Designing a minibinder against an ABM domain-containing protein

How can a small helical binder cover greasy side chains while accommodating the negative charges around them? This site on an ABM domain-containing protein from Verrucomicrobiales mixes leucine, isoleucine and tryptophan with glutamate and aspartate.

Target sequence: MVFVNLQLRIKKGLESEFIEELNVLLKETRAYEGCHAVYFIQNQDDPSNLEFCSKWDSRQHYENYLQWRIDSGILEDVSNRYGDGDPVWRYFDLVSEF

Starting binder, 68 residues: METALERELRRILREEGFPEEEEVVRVYREARRNGQGQLSALLIILFRYRENPEYRAVFRRIYRALAQ

Computed backbone of the complex, before any changes:
């Protein structure tokens, strides 16, 4: 079980529109093979910082999902419209869940 | 010192005739220094060059080749 964090910087003034569009897309993410949970979160002190936290059966399951998004072109399209900096991926072992 | 993955990245870029080879390697190294894994660093490069469809094809090929 892996916990994946993806940190984004979003163009100022476009955060709400980004959220609305991603809420539609994230339903597909949650349904993808190996996904157990998706949390879409926004930094209260820096609203242009939005992140995904997700649980997957393995790192390979997440990377399969990511490849699918890359192959469709949606990742580049969304980044062109909303992105304002490099994404940051971090991968964690899920040590405990309470 | 250049790693094996950096050498292979340069090789593919040269084969494709990519004009900004040194900048691409610099972006890769910066991402690695900032704690990103090899594959995530390659994805960051893909995202930085995402507006040019020809470059996207090159970097998708690079990702597939180096993610093996």

All structures and binding outcomes here are computational predictions, not measurements. Each variant is made from the working design, the best so far, and compared with it. Mutations always refer to the binder.

1. What does p.Ile44Glu/p.Ile45Leu do in helix 3? Result: Predicted affinity falls. Binder Ile44 rests against target Asp86, while binder Ile45 has no steady partner. The variant cannot be placed reliably on the target, so repulsion between the new glutamate and Asp86 is only an inference.

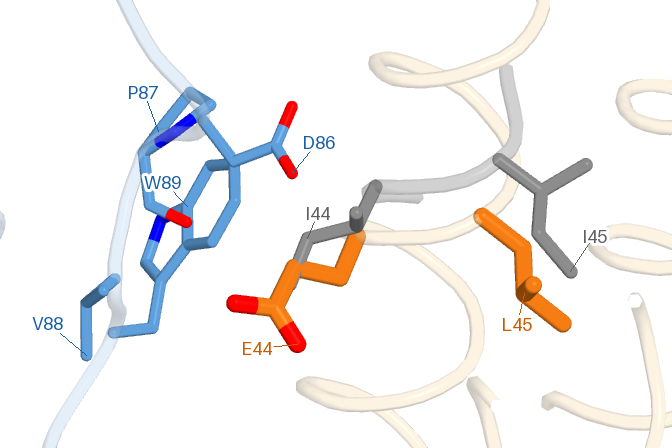
The site of p.Ile44Glu/p.Ile45Leu, with old side chains gray, new ones orange, and target Asp86, Pro87, Val88 and Trp89 blue. Here and below, any dashes link polar atoms that lie close in one sampled model; the description keeps to bonds found in a majority of the models.

2. How does p.Ile44His/p.Glu51Ile/p.Arg60Lys fare? Result: It is inferior by the score. Besides replacing Ile44, it alters a loop residue that grazes target Asn80 and a helix 4 arginine salt-bridged to target Glu76. No dependable complex emerges, and no single mutation can be blamed.

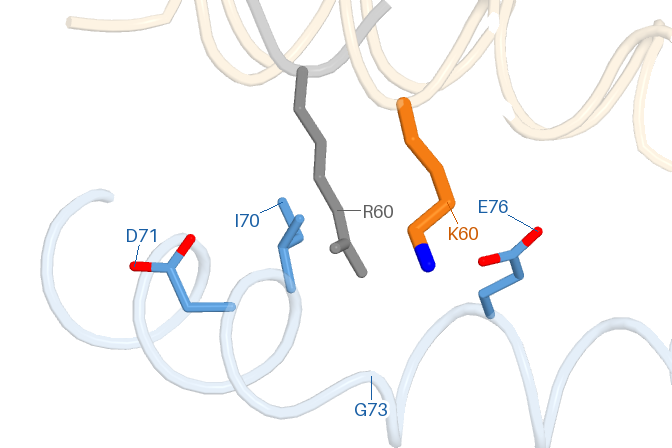
The p.Arg60Lys mutation beside target Ile70, Asp71 and Glu76.

3. What happens with p.Ile44Glu alone? Result: Predicted affinity is lower. The binding geometry is again uncertain, but the glutamate suffices for a loss, plausibly because it brings negative charge next to target Asp86.

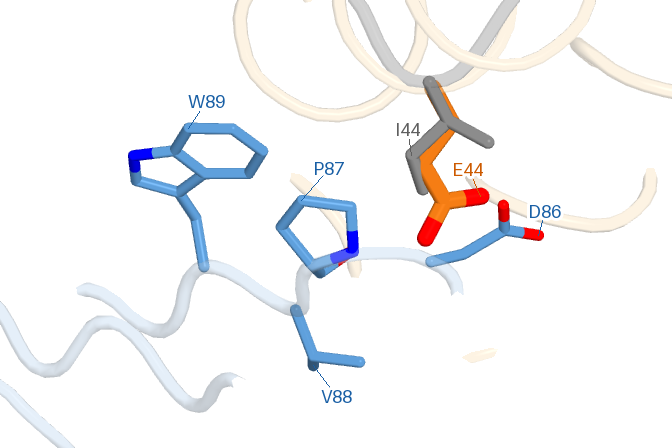
The p.Ile44Glu mutation with target Asp86 through Trp89.

4. What follows from p.Gln36Leu/p.Arg50Gln, both in loops? Result: The pair is predicted to impair binding. Binder Gln36 hydrogen-bonds to the backbone of target Trp89, and binder Arg50 to target Asn80 and the Ser79 backbone. Leucine has no polar group and glutamine has less reach than arginine, so these bonds may suffer, though there is no reliable model to confirm it.

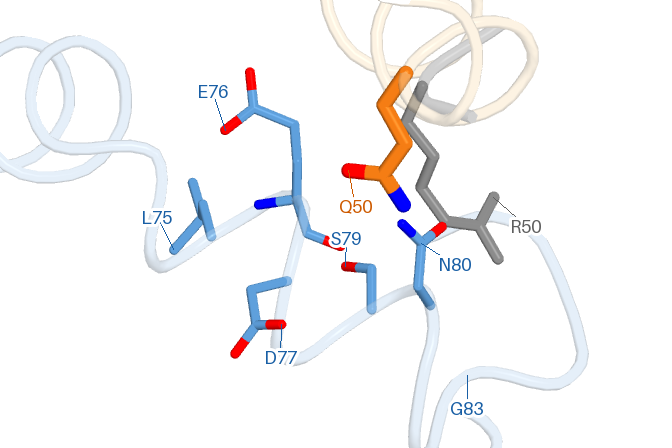
The p.Arg50Gln mutation, laid onto the earlier design's pose, near target Ser79, Asn80 and Gly83.

5. How does p.Gln36Ile/p.Leu43Ala compare? Result: Predicted affinity falls, and the starting binder remains the working design. Leu43 in helix 3 covers target Leu66, Ile70 and Trp89. Alanine may be too small for that patch, but the polar Gln36 side chain is also gone, and the variant's placement is unresolved.

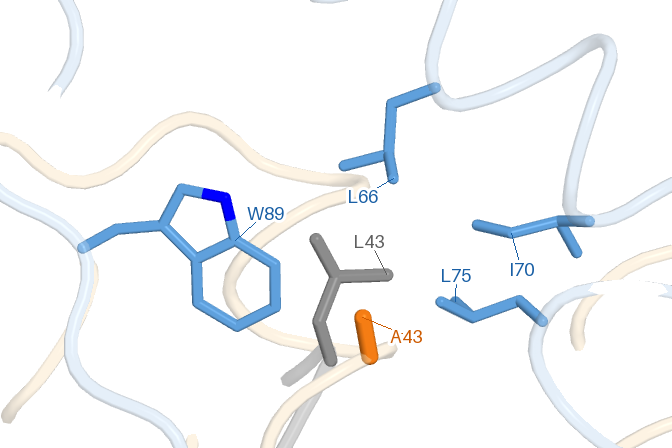
The p.Leu43Ala mutation facing target Leu66, Ile70, Leu75 and Trp89.

6. What does p.Leu39Ala/p.Leu43Val/p.Glu51Asp do? Result: Predicted affinity rises sharply, and this becomes the working design. In helix 3, Leu39 leans on target Glu63, whereas Ala39 bonds to it through the backbone and touches target Leu66. Val43 keeps the hydrophobic partners of Leu43 and adds target Leu75, while Asp51 hydrogen-bonds to target Asn80. Binder Gly35 and Gln36 gain bonds to target Arg59 and Tyr91, and binder Ile44 moves from target Asp86 to Trp89. Shorter side chains may let the binder sit closer, though none is tested alone.

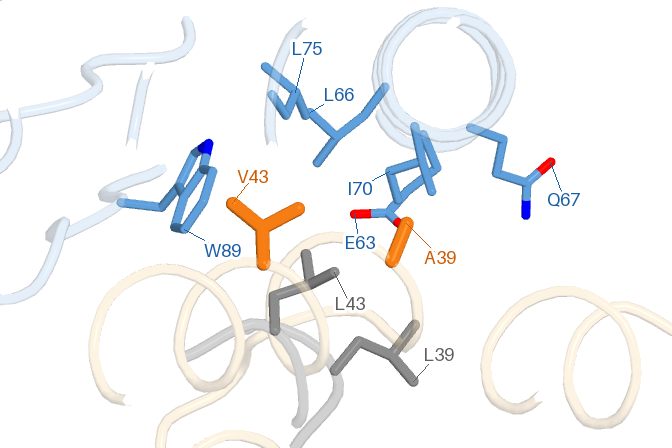
The p.Leu39Ala/p.Leu43Val mutations among target Glu63, Leu66, Ile70, Leu75 and Trp89.

7. What is the effect of p.Phe47Met in helix 3? Result: Predicted affinity is much lower. The ring contacts target Leu8, Ser79, Gly83 and Pro87, while methionine retains only Ser79 and Pro87. The binder shifts, losing hydrogen bonds to target Arg59, Glu63 and Tyr91. A broad, rigid ring probably seats the helix as a flexible chain cannot.

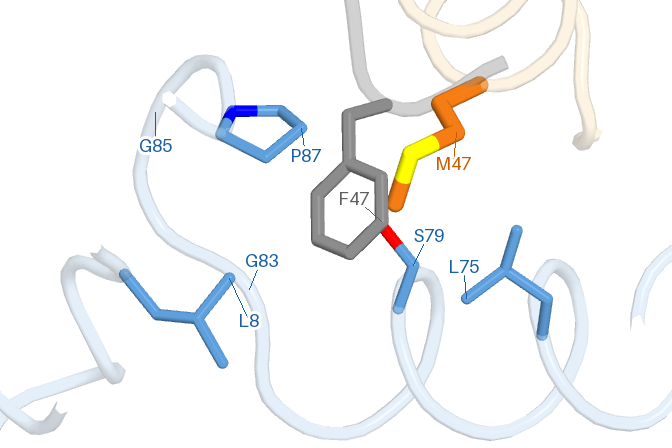
The p.Phe47Met mutation with target Leu8, Ser79, Gly83 and Pro87.

8. How does p.Gly37Ile fare in the loop before helix 3? Result: It is far inferior by the score. The glycine only brushes target Arg59 and Glu63, and the variant has no trustworthy placement, so contacts do not explain the loss. The turn may need glycine's small size or backbone freedom.

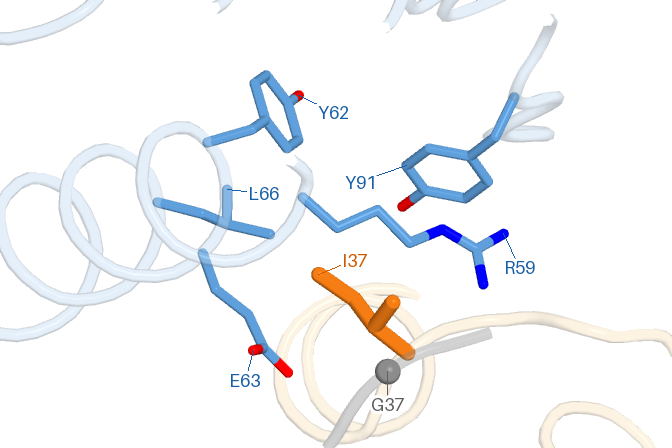
The p.Gly37Ile mutation near target Arg59, Tyr62 and Glu63.

9. What comes of p.Ser40Leu/p.Arg50Ser? Result: Predicted affinity falls steeply. Ser40 in helix 3 lies against target Trp89, and binder Arg50 stretches along target Ser79, Asn80, Gly83 and Asp84. Leucine could crowd the first site and serine could leave the second uncovered, but the modelled complex is too uncertain to tell.

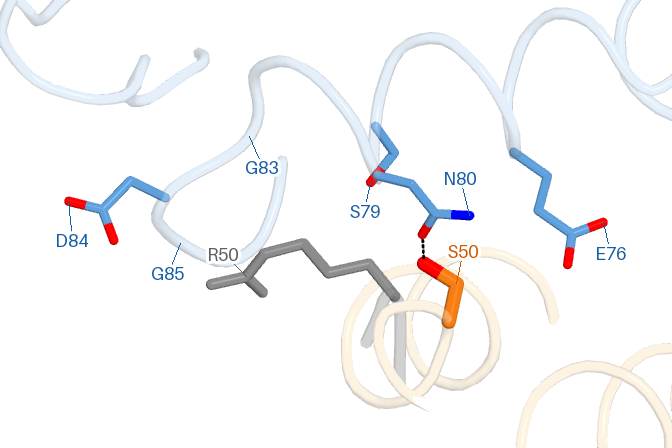
The p.Arg50Ser mutation beside target Ser79, Asn80, Gly83 and Asp84.

10. What about p.Gly37Ala/p.Val43Ala/p.Leu46Ser? Result: The combination is predicted to impair binding severely. Binder Val43 sits on the hydrophobic patch, and Leu46, a helical turn away, meets target Leu75 and Glu76. Trimming both probably sacrifices buried nonpolar surface, although the loop glycine also changes and no convincing binding mode is found.

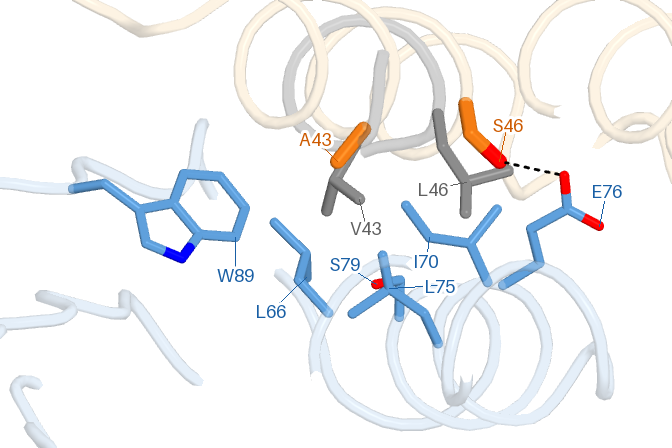
The p.Val43Ala/p.Leu46Ser mutations opposite target Leu66, Ile70, Leu75, Glu76 and Trp89.

11. How does p.Ile44Trp/p.Arg60Tyr compare? Result: Predicted affinity is lower. Trp44 keeps target Pro87 but exchanges Trp89 for Asp86. Tyr60 hydrogen-bonds to target Glu76 and the Gly73 backbone, yet cannot form arginine's salt bridge. Bonds to target Tyr91 and Asn80 also disappear. The missing charge pair is a plausible cause, but it is not isolated.

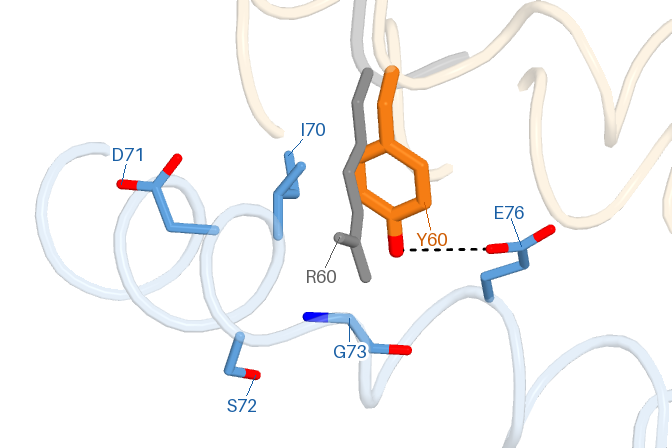
The p.Arg60Tyr mutation with target Ile70, Gly73 and Glu76.

12. What does p.Ala67Leu do at the end of helix 4? Result: Predicted affinity is much higher, and the mutation joins the working design. Alanine has no steady partner, and leucine only grazes target Gln67, too little to explain the gain. However, binder Tyr63 and Gln68 now hydrogen-bond to target Asp71, and binder Arg60 to the backbone of target Ile70, while the bond from Ala39 to target Glu63 is lost. Leucine may act indirectly by settling helix 4.

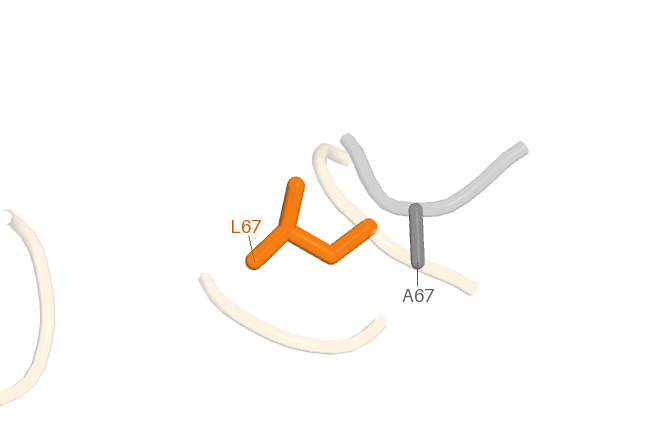
The p.Ala67Leu mutation, with no target residue close enough to draw.

13. What happens with p.Ser40Ala? Result: Predicted affinity is essentially unchanged, so serine stays. Both side chains touch target Trp89, suggesting that small size matters more than the hydroxyl in this design.

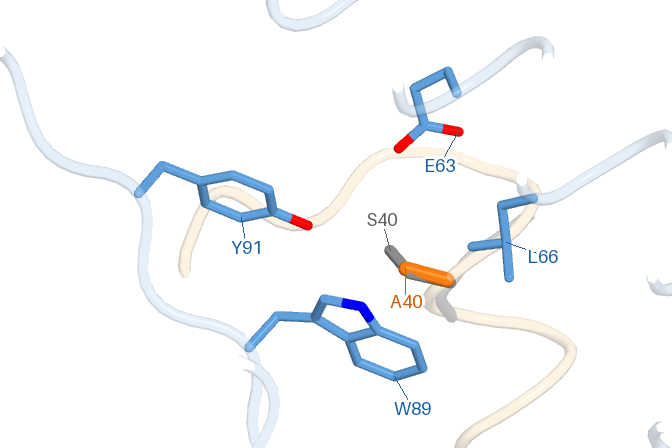
The p.Ser40Ala mutation near target Glu63, Leu66, Trp89 and Tyr91.

14. How does p.Ile44Met fare? Result: It is about level by the score and is not kept. Methionine contacts target Pro87 as well as Trp89, while binder Gln36 trades its hydrogen bonds to target Trp89 and Tyr91 for packing. Either nonpolar side chain seems adequate against these rings.

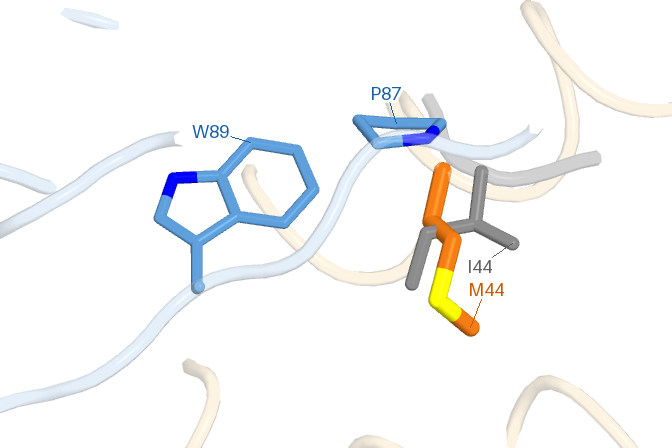
The p.Ile44Met mutation beside target Pro87 and Trp89.

15. What follows from p.Gln36Asn/p.Gln38Val? Result: Predicted affinity rises, and both mutations enter the working design. Asn36 keeps the bond to target Tyr91 but not to the Trp89 backbone. Val38 skims target Glu63, where glutamine has no steady contact. Glu63 gains hydrogen bonds from binder Ala39 and Ser40, although binder Gln68 releases target Asp71. The start of helix 3, with its free backbone NH groups, may now hold the carboxylate better; either mutation could be responsible.

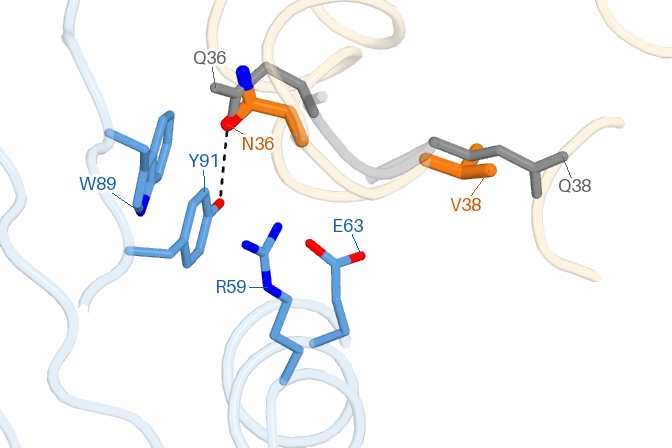
The p.Gln36Asn/p.Gln38Val mutations with target Arg59, Glu63, Trp89 and Tyr91.

16. What is the effect of the reversion p.Ala39Leu? Result: Predicted affinity holds about steady, and alanine stays. Leucine reaches target Gln67 and Ile70 in addition to Leu66, but hydrogen bonds to target Glu63 and Tyr91 vanish. Added packing may offset the lost polar contacts.

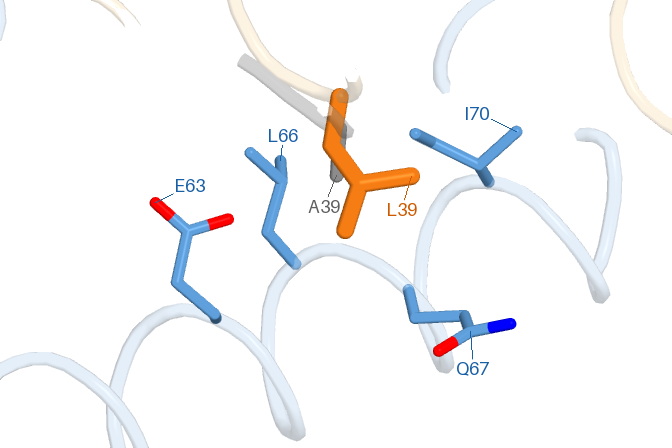
The p.Ala39Leu mutation facing target Glu63, Leu66, Gln67 and Ile70.

17. How does p.Ile44Trp/p.Arg50His/p.Tyr63Lys compare? Result: It is roughly equal by the score and is not adopted. Trp44 and His50 preserve their predecessors' contacts. In helix 4, Lys63 gives up tyrosine's bonds to target Gln67 and Asp71 and forms a salt bridge with target Glu76, as binder Arg60 loses its own. One positive charge appears to stand in for another.

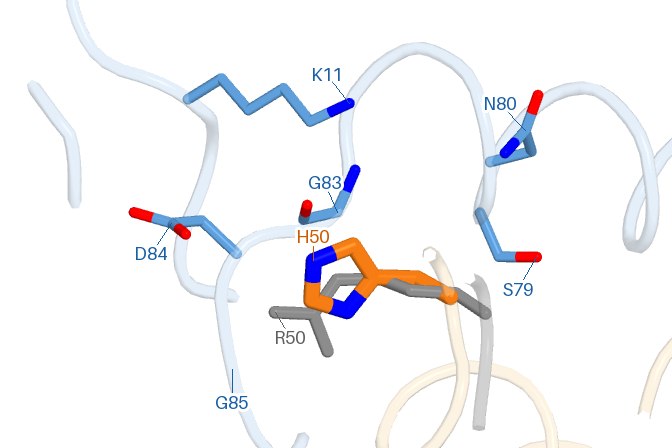
The p.Arg50His mutation near target Ser79, Asn80, Gly83 and Asp84.

The best design overall is variant 15, which carries p.Gln36Asn/p.Gln38Val/p.Leu39Ala/p.Leu43Val/p.Glu51Asp/p.Ala67Leu. Its predicted affinity is far higher than that of the starting binder, and its interface is modelled with confidence.

Final sequence: METALERELRRILREEGFPEEEEVVRVYREARRNGNGVASALVIILFRYRDNPEYRAVFRRIYRALLQ

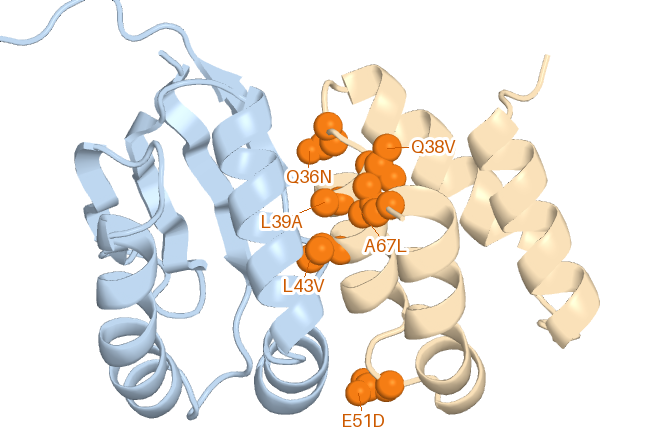
The whole final complex, with the target pale blue, the binder pale orange and side chains that differ from the start as orange spheres.

The predictions favor a nonpolar face on helix 3: Val43 on target Leu66, Ile70, Leu75 and Trp89, Leu46 beside target Leu75, an aromatic Phe47 reaching target Leu8 and Pro87, and a hydrophobic residue at binder position 44. At the start of that helix, they favor glycine at 37, a small residue at 40 and backbone groups available to target Glu63.

Around this core, the favored design offers short polar side chains, Asn36 and Asp51, to target Tyr91 and Asn80, and arginine at 50 along target Ser79, Gly83 and Asp84, where histidine also seems tolerated. Binder Arg48 and Arg60 pair with target Asp86 and Glu76, and leucine at binder position 67 helps despite little direct contact. The predictions argue against glutamate at 44, methionine at 47 and bulk at 37. Less certainly, since the evidence comes from combined mutations, they also disfavor alanine at 43, serine at 46 or 50, leucine at 40, and leaving target Glu76 without a positive partner.